Shaping a minibinder against Helicobacter FliW

The starting design is a three-helix minibinder of 88 residues, set against the flagellar biosynthesis protein FliW from an unclassified Helicobacter. Every structure and verdict here comes from computation, and no affinity has been measured.

Target sequence: MIFEIVSPILGFEDIKVLELKKIDDFFVNITTNNGLSWTLVNPFVLRKYSFDIPLYAQILLDMQKDSSIEVYCMVVLQNPLEDSKVNFLAPLIFNMYNKKAIQVVFSSLDYPEFAKFQPLKEFVK

Starting binder: NPRRPLSEYSQEDRILLKIMTMLLPFVIVLKREAEDPEIQQEAEAIIQELNQKLDEFRQGEISGEELFEEYQRLPERYEELFERQEAQ

Co-folded model of the target and the binder:
């Protein structure tokens, strides 16, 4: 499934398009045109994870009240897998209806619980 | 060439790029929101070092091993600054 990036991703401002592929109930993979790929994780199966999407992101995503939204967090995979670290501070948000995607970087003042590197094992139980 | 295509990097080197990209949002937010000027200056220094080393690596001027050595302690540097911020 192919998505348009509607705001530059930090450090990779030249990426305009992502292909999203689901791996399993926990993990998805994104791939760019130039061969970069990330493993992402479904944060809602890991922890209590709730936030307000900022207005600017709602506008850029062209969100409607009935929009189908999926949220995934970047993960740096480690061996063993439970030591992998998840970035809850800067999720990728996918509008499944119109195929637009954005990275949102939250305020650590508003969401201090997202601003720590925490291993996957703290959330898998 | 100022920027090589990512497809020309090894798998290990692409993993290092992902790690560095993952760290950047944490330090940027810390710099933006810290009230202590010393924490702001330390976070800015991390951002400048990170961006400089990323550019050198993308241009082929340093190896992936050199990049890894620069970043082994970066998560700990960030966490120390974040904890100082939270203690205020």
């Amino acid at each position: 499934m192919i998505f348009e990036i509607v705001s530059p991703i930090l450090g990779f401002e030249d990426i305009k398009v992502l292909e999203l592929k689901k791996i399993d109930d926990f993990f998805v993979n994104i791939t760019t045109n130039n061969g970069l790929s990330w493993t992402l994780v479904n944060p809602f199966v890991l922890r209590k994870y709730s936030f307000d999407i900022p207005l600017y992101a709602q506008i850029l995503l062209d969100m409607q009240k009935d929009s189908s939204i999926e949220v995934y967090c970047m993960v740096v995979l480690q061996n063993p897998l439970e030591d992998s670290k998840v970035n809850f501070l800067a999720p990728l948000i996918f509008n499944m209806y119109n195929k637009k995607a954005i990275q949102v970087v939250f305020s650590s003042l508003d969401y201090p619980e997202f601003a720590k590197f925490q291993p996957l094992k703290e959330f898998v139980k | 060439n100022p920027r090589r295509p990512l497809s020309e990097y090894s798998q290990e080197d692409r993993i290092l790029l992902k790690i560095m990209t993952m760290l950047l949002p944490f330090v940027i937010v810390l710099k933006r929101e810290a009230e202590d000027p010393e924490i702001q200056q330390e976070a800015e220094a991390i951002i400048q070092e990170l961006n400089q080393k990323l550019d050198e690596f993308r241009q082929g001027e340093i190896s992936g091993e050199e990049l890894f050595e620069e970043y082994q302690r970066l998560p700990e540097r960030y966490e120390e600054l974040f904890e100082r911020q939270e203690a205020q």

The binder's first helix lies across the target's strands and loops, with Lys18 at target Trp38, Met22 and Phe26 around target Asn87, and Glu33 at target Ser107 and Ser108. Its third helix meets target Ala115 to Phe117. Each mutant is compared with the working design, the best one so far.

Could you say whether Pro25 to Gln is a favourable change for binding the target?

Result: Yes, it is predicted to be highly favourable. Proline rests against target Leu10, Ala90 and Val105. Glutamine keeps only Leu10 of these, but hydrogen-bonds to its backbone and to target Asn87. Those bonds probably help, as may removing a proline from mid-helix. This mutant becomes the working design.

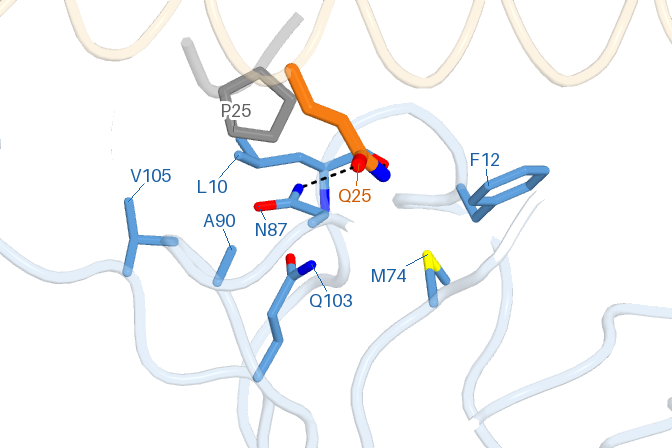
Pro25 to Gln near target Leu10, Asn87, Ala90 and Val105, with the old side chain gray, the new one orange and target residues blue. Throughout, dashed lines are the polar contacts of just the one model drawn; the text counts only contacts that most of the models share.

Should Arg32 to Met go into the affinity-maturation round?

Result: It is optional; predicted binding seems unaffected. Arginine only grazes target Leu10 and methionine finds no lasting partner, so little is at stake. Arg32 stays.

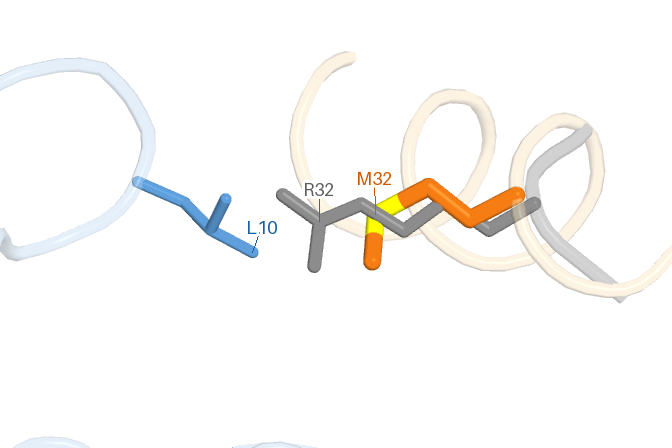
Arg32 to Met beside target Leu10.

Would one expect the Leu23 to Phe mutant to bind less well than the working design?

Result: Yes, weaker binding is expected. Both side chains lie against target Phe117, but binder Ile19 loses touch with target Lys85. The larger ring may nudge the helix without adding a partner. Leu23 stays.

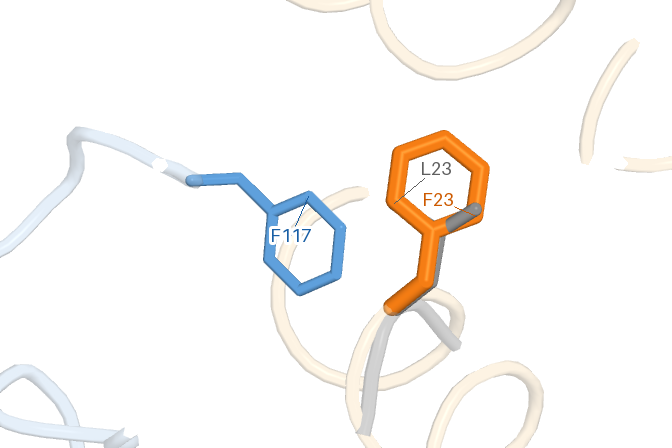
Leu23 to Phe beside target Phe117.

With Lys18 to Arg and Leu23 to Lys, would the complex be more or less stable?

Result: Much less stable, by prediction. No reliable bound arrangement emerges. Lys18 had bonded to the target's Ser37 backbone and leaned on its Trp38 and Val76, while Leu23 covered target Phe117. A charge may suit that greasy spot poorly, but the mutations cannot be judged separately. Both are dropped.

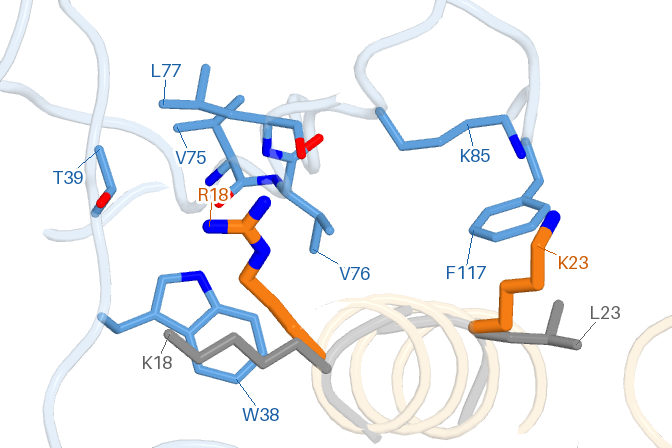
Lys18 to Arg and Leu23 to Lys, laid onto the earlier design's pose near target Trp38, Val76 and Phe117.

Is Pro75 to Leu, together with Gln85 to Glu, favourable for binding?

Result: No, the pair is predicted to be strongly unfavourable. Leucine still meets target Phe117, and glutamate gives up only a faint brush with target Ser108 and Leu109. However, binder Tyr78 loses its hold on target Ala115 and Phe117, and binder Val29 leaves target Val105. The third helix may have shifted, and a new bond from binder Tyr71 to target Lys85 does not compensate. Neither mutation is kept.

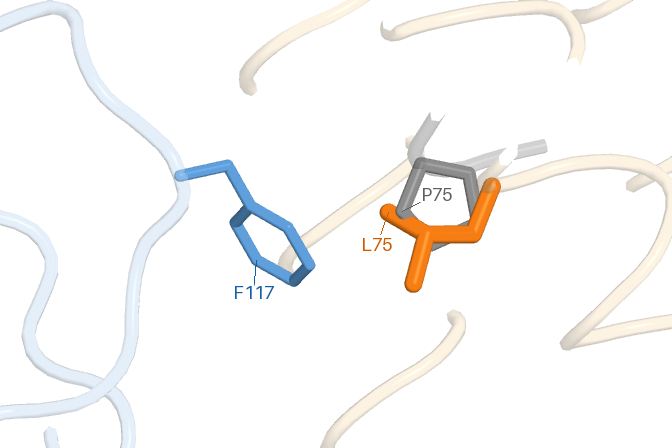
Pro75 to Leu beside target Phe117.

Should Phe82 to Tyr go into the maturation round?

Result: No; it seems to undermine predicted binding. Phenylalanine sits against target Pro112 and Ala115. Tyrosine keeps Ala115 and hydrogen-bonds to the Pro112 backbone, but perhaps its extra bulk and polarity cost more than that bond repays. The mutation is dropped.

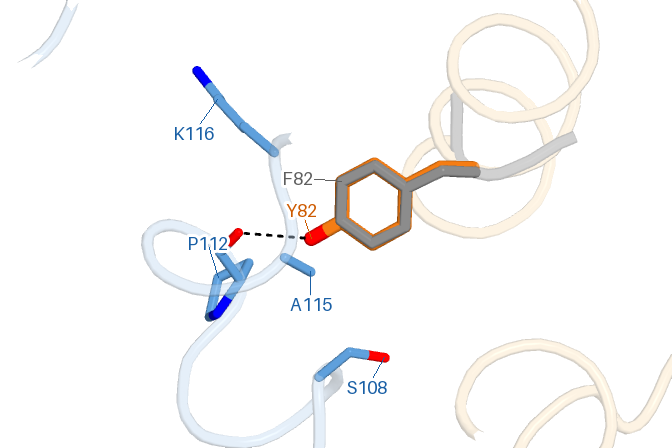
Phe82 to Tyr near target Pro112 and Ala115.

Would one expect weaker binding from Arg3 to Leu with Glu33 to Tyr?

Result: Yes, weaker binding is expected. Leu3 loses arginine's contact with target Phe12. Tyr33 leans on target Phe106 and Ser107, giving up glutamate's hydrogen bonds to target Ser107 and Ser108. That serine loop plausibly prefers a carboxylate, though either mutation could be responsible. Both are left behind.

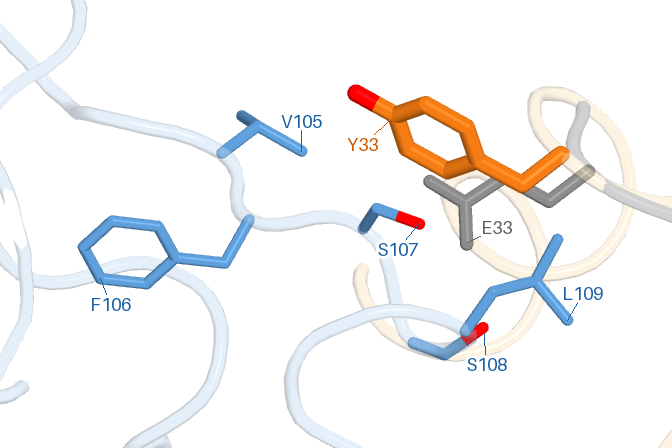
Glu33 to Tyr beside target Phe106, Ser107 and Ser108.

If Glu35 to Lys and Phe82 to Leu went in, would the complex be more or less stable?

Result: More stable, in the model. Position 35 has no lasting target contact either way, and Leu82 keeps target Ala115 while releasing target Pro112. The contacts do not explain the gain; a smaller side chain or the charge reversal might. Both mutations join the working design.

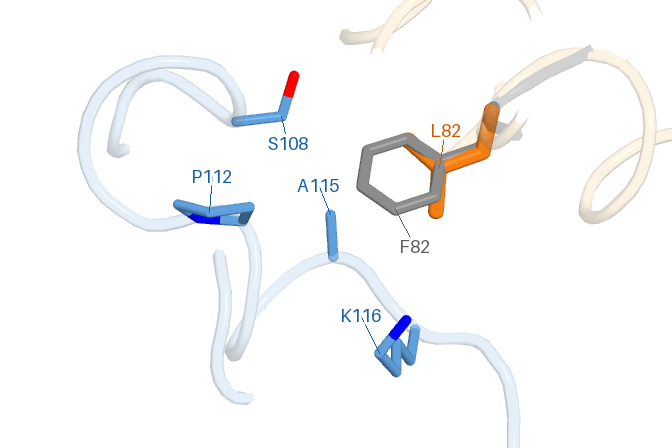
Phe82 to Leu near target Pro112 and Ala115.

Could you say whether Tyr78 to Phe is favourable?

Result: No, it is predicted to be very unfavourable. The ring still rests on target Phe117, but the hydrogen bond to the target's Ala115 backbone disappears. Since only a hydroxyl is removed, that bond looks like an important anchor for the third helix. Tyr78 stays.

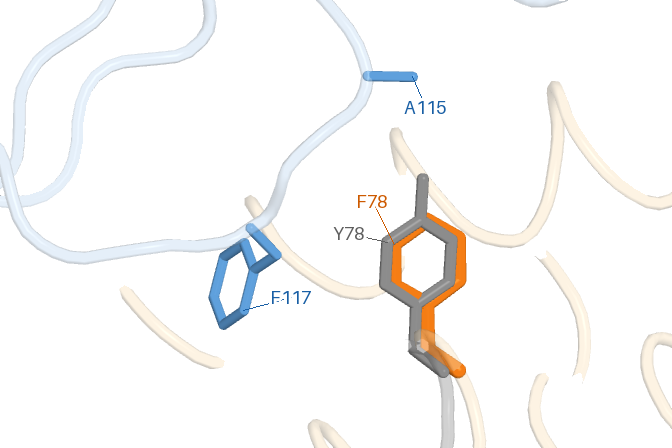
Tyr78 to Phe beside target Ala115 and Phe117.

Should Leu6 to Ile and Gln52 to Glu go into the round?

Result: They are optional; modelled binding hardly moves. Leu6 only skims target Gly35, isoleucine makes no lasting contact, and position 52 has none in either form. The working design is unchanged.

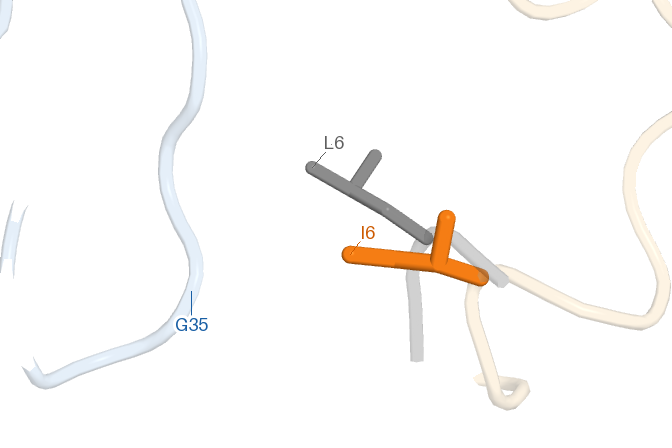
Leu6 to Ile near target Gly35.

Would one expect the Lys18 to Gln mutant to bind less well?

Result: Yes, weaker binding is predicted. Glutamine preserves the bond to the target's Ser37 backbone and the contact with its Trp38, but misses target Val76. Binder Thr21 also loses target Trp38, and binder Met22 loses target Met74 and Val75, although new contacts form elsewhere. Lysine's long, slender chain may seat this stretch better, and it stays.

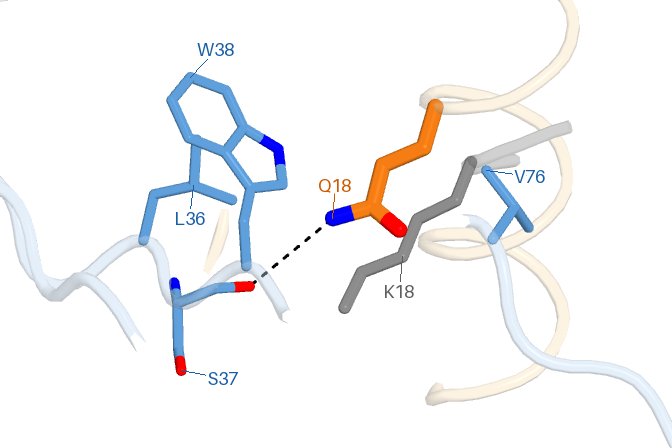
Lys18 to Gln near target Ser37, Trp38 and Val76.

Would Thr21 to Tyr with Met22 to Leu make the complex more or less stable?

Result: About equally stable, by prediction. Tyrosine meets target Phe12 and Trp38, as threonine does. Leucine keeps most of methionine's contacts along the target's strands, gaining Val76 while losing Val75 and Phe117. Much the same surface is covered, and neither mutation is adopted.

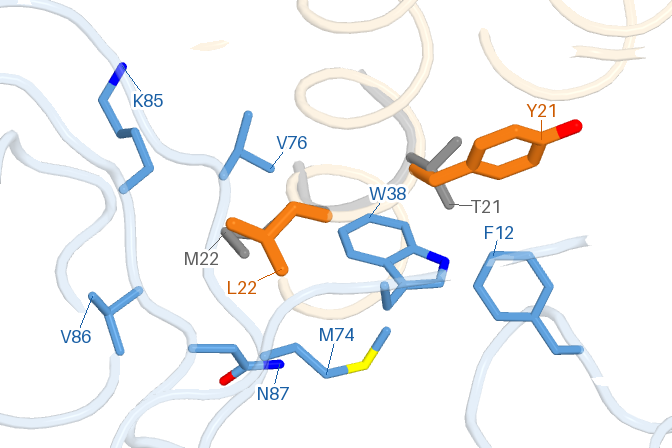
Met22 to Leu and Thr21 to Tyr near target Phe12, Trp38, Met74, Val76 and Asn87.

Are Ile28 to Val, Arg32 to Met and Tyr78 to Ala favourable together?

Result: No, they are predicted to be severely unfavourable. The model cannot place this mutant with confidence. Ile28 and Arg32 had only grazed target Leu10, whereas Tyr78 held target Ala115 and Phe117. Given the earlier single mutants, losing tyrosine is the likeliest cause, though it is not isolated here. None is kept.

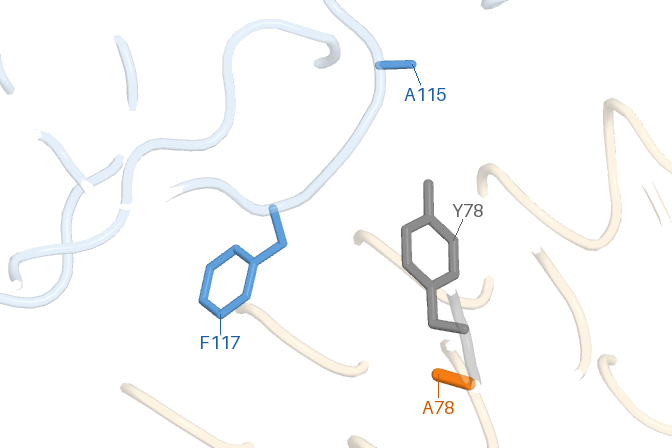
Tyr78 to Ala beside target Ala115 and Phe117.

Should Leu23 to Ile and Phe26 to Tyr go into the round?

Result: No; they seem to undermine predicted binding badly. No dependable complex is found. Leu23 had touched target Phe117, and Phe26 had nestled among target Asn87, Leu89, Ala115 and Phe117. That pocket may lack room for a hydroxyl, or isoleucine's branching may disturb the helix. Both are discarded.

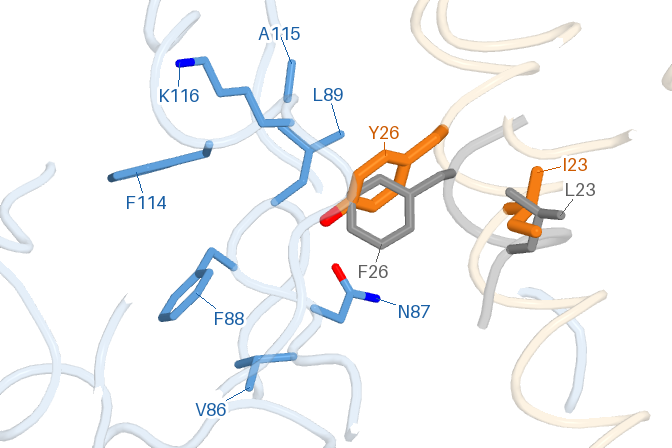
Phe26 to Tyr and Leu23 to Ile near target Asn87, Leu89 and Ala115.

Would one expect weaker binding from Ile19 to Leu, Glu33 to Asp and Phe68 to Glu?

Result: No; better binding is expected. Leu19 keeps target Val76 and Lys85, trading target Phe117 for Gln78. Asp33 retains bonds to target Ser107 and the Ser108 backbone and now touches target Leu109. Position 68 stays clear of the target. Binder Arg32 also gains a bond to the target's Phe106 backbone, and binder Tyr71 reaches target Phe117. The shorter acid may draw the loop closer, but no single mutation can claim the gain. All three join the working design.

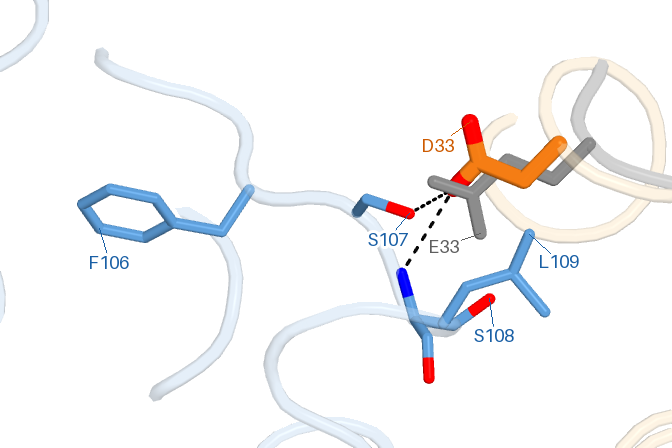
Glu33 to Asp beside target Ser107, Ser108 and Leu109.

If Tyr71 to Glu went in, would the complex be more or less stable?

Result: About equally stable, in the model. Tyrosine's contact with target Phe117 gives way to a faint touch on target Lys85. Other binder residues probably cover Phe117 well enough. Tyr71 stays.

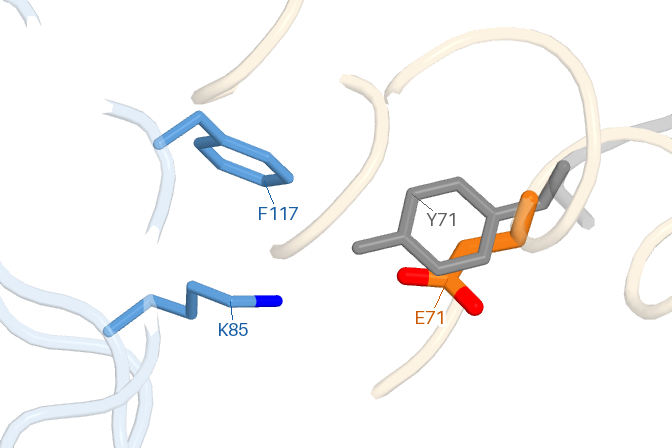
Tyr71 to Glu near target Lys85 and Phe117.

Could you say whether Glu83 to Asp is favourable?

Result: It is predicted to be neutral. Neither acid makes lasting contact with the target, and the charge is unchanged. Glu83 stays.

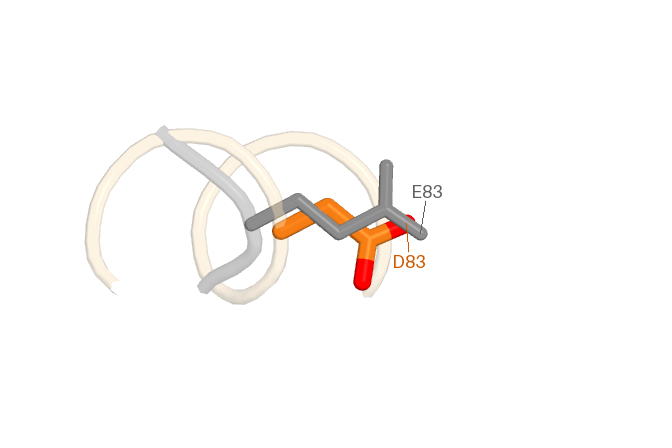
Glu83 to Asp, with no target residue close enough to be drawn.

The best design overall carries Leu19, Gln25, Asp33, Lys35, Glu68 and Leu82. Its interface is confidently modelled, and it is predicted to bind far better than the start.

Final binder: NPRRPLSEYSQEDRILLKLMTMLLQFVIVLKRDAKDPEIQQEAEAIIQELNQKLDEFRQGEISGEELEEEYQRLPERYEELLERQEAQ

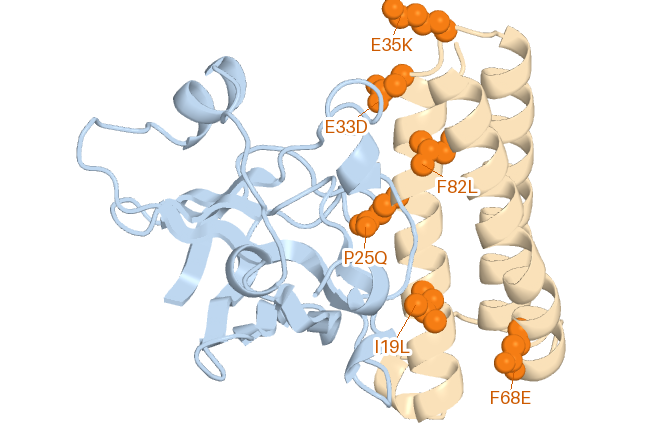
The whole final complex, with the target pale blue, the binder pale orange and side chains that differ from the start as orange spheres.

What does this target want? The predictions favour a nonpolar core anchored by hydrogen bonds to the target's backbone. The clearest anchors are binder Gln25, bridging target Leu10 and Asn87, and binder Tyr78, whose hydroxyl reaches target Ala115. They also favour lysine at binder position 18, spanning target Ser37, Trp38 and Val76. The core uses aliphatic side chains at binder positions 19, 22, 23 and 29, with phenylalanine at 26, covering the target's strands, Leu89 and Phe117. An acid at binder position 33 facing the serine loop and leucine at 82 facing target Ala115 are favoured too, though that evidence comes from combined mutations.

The predictions argue against proline at binder position 25, removing the Tyr78 hydroxyl, glutamine at 18, phenylalanine at 23 and tyrosine at 82. Tyrosine at 26 or 33, lysine at 23 and leucine at 75 are suspect, but appear only alongside other mutations. A new hydrogen bond does not guarantee a predicted gain, and peripheral binder positions such as 6, 52, 71 and 83 appear to leave room for change.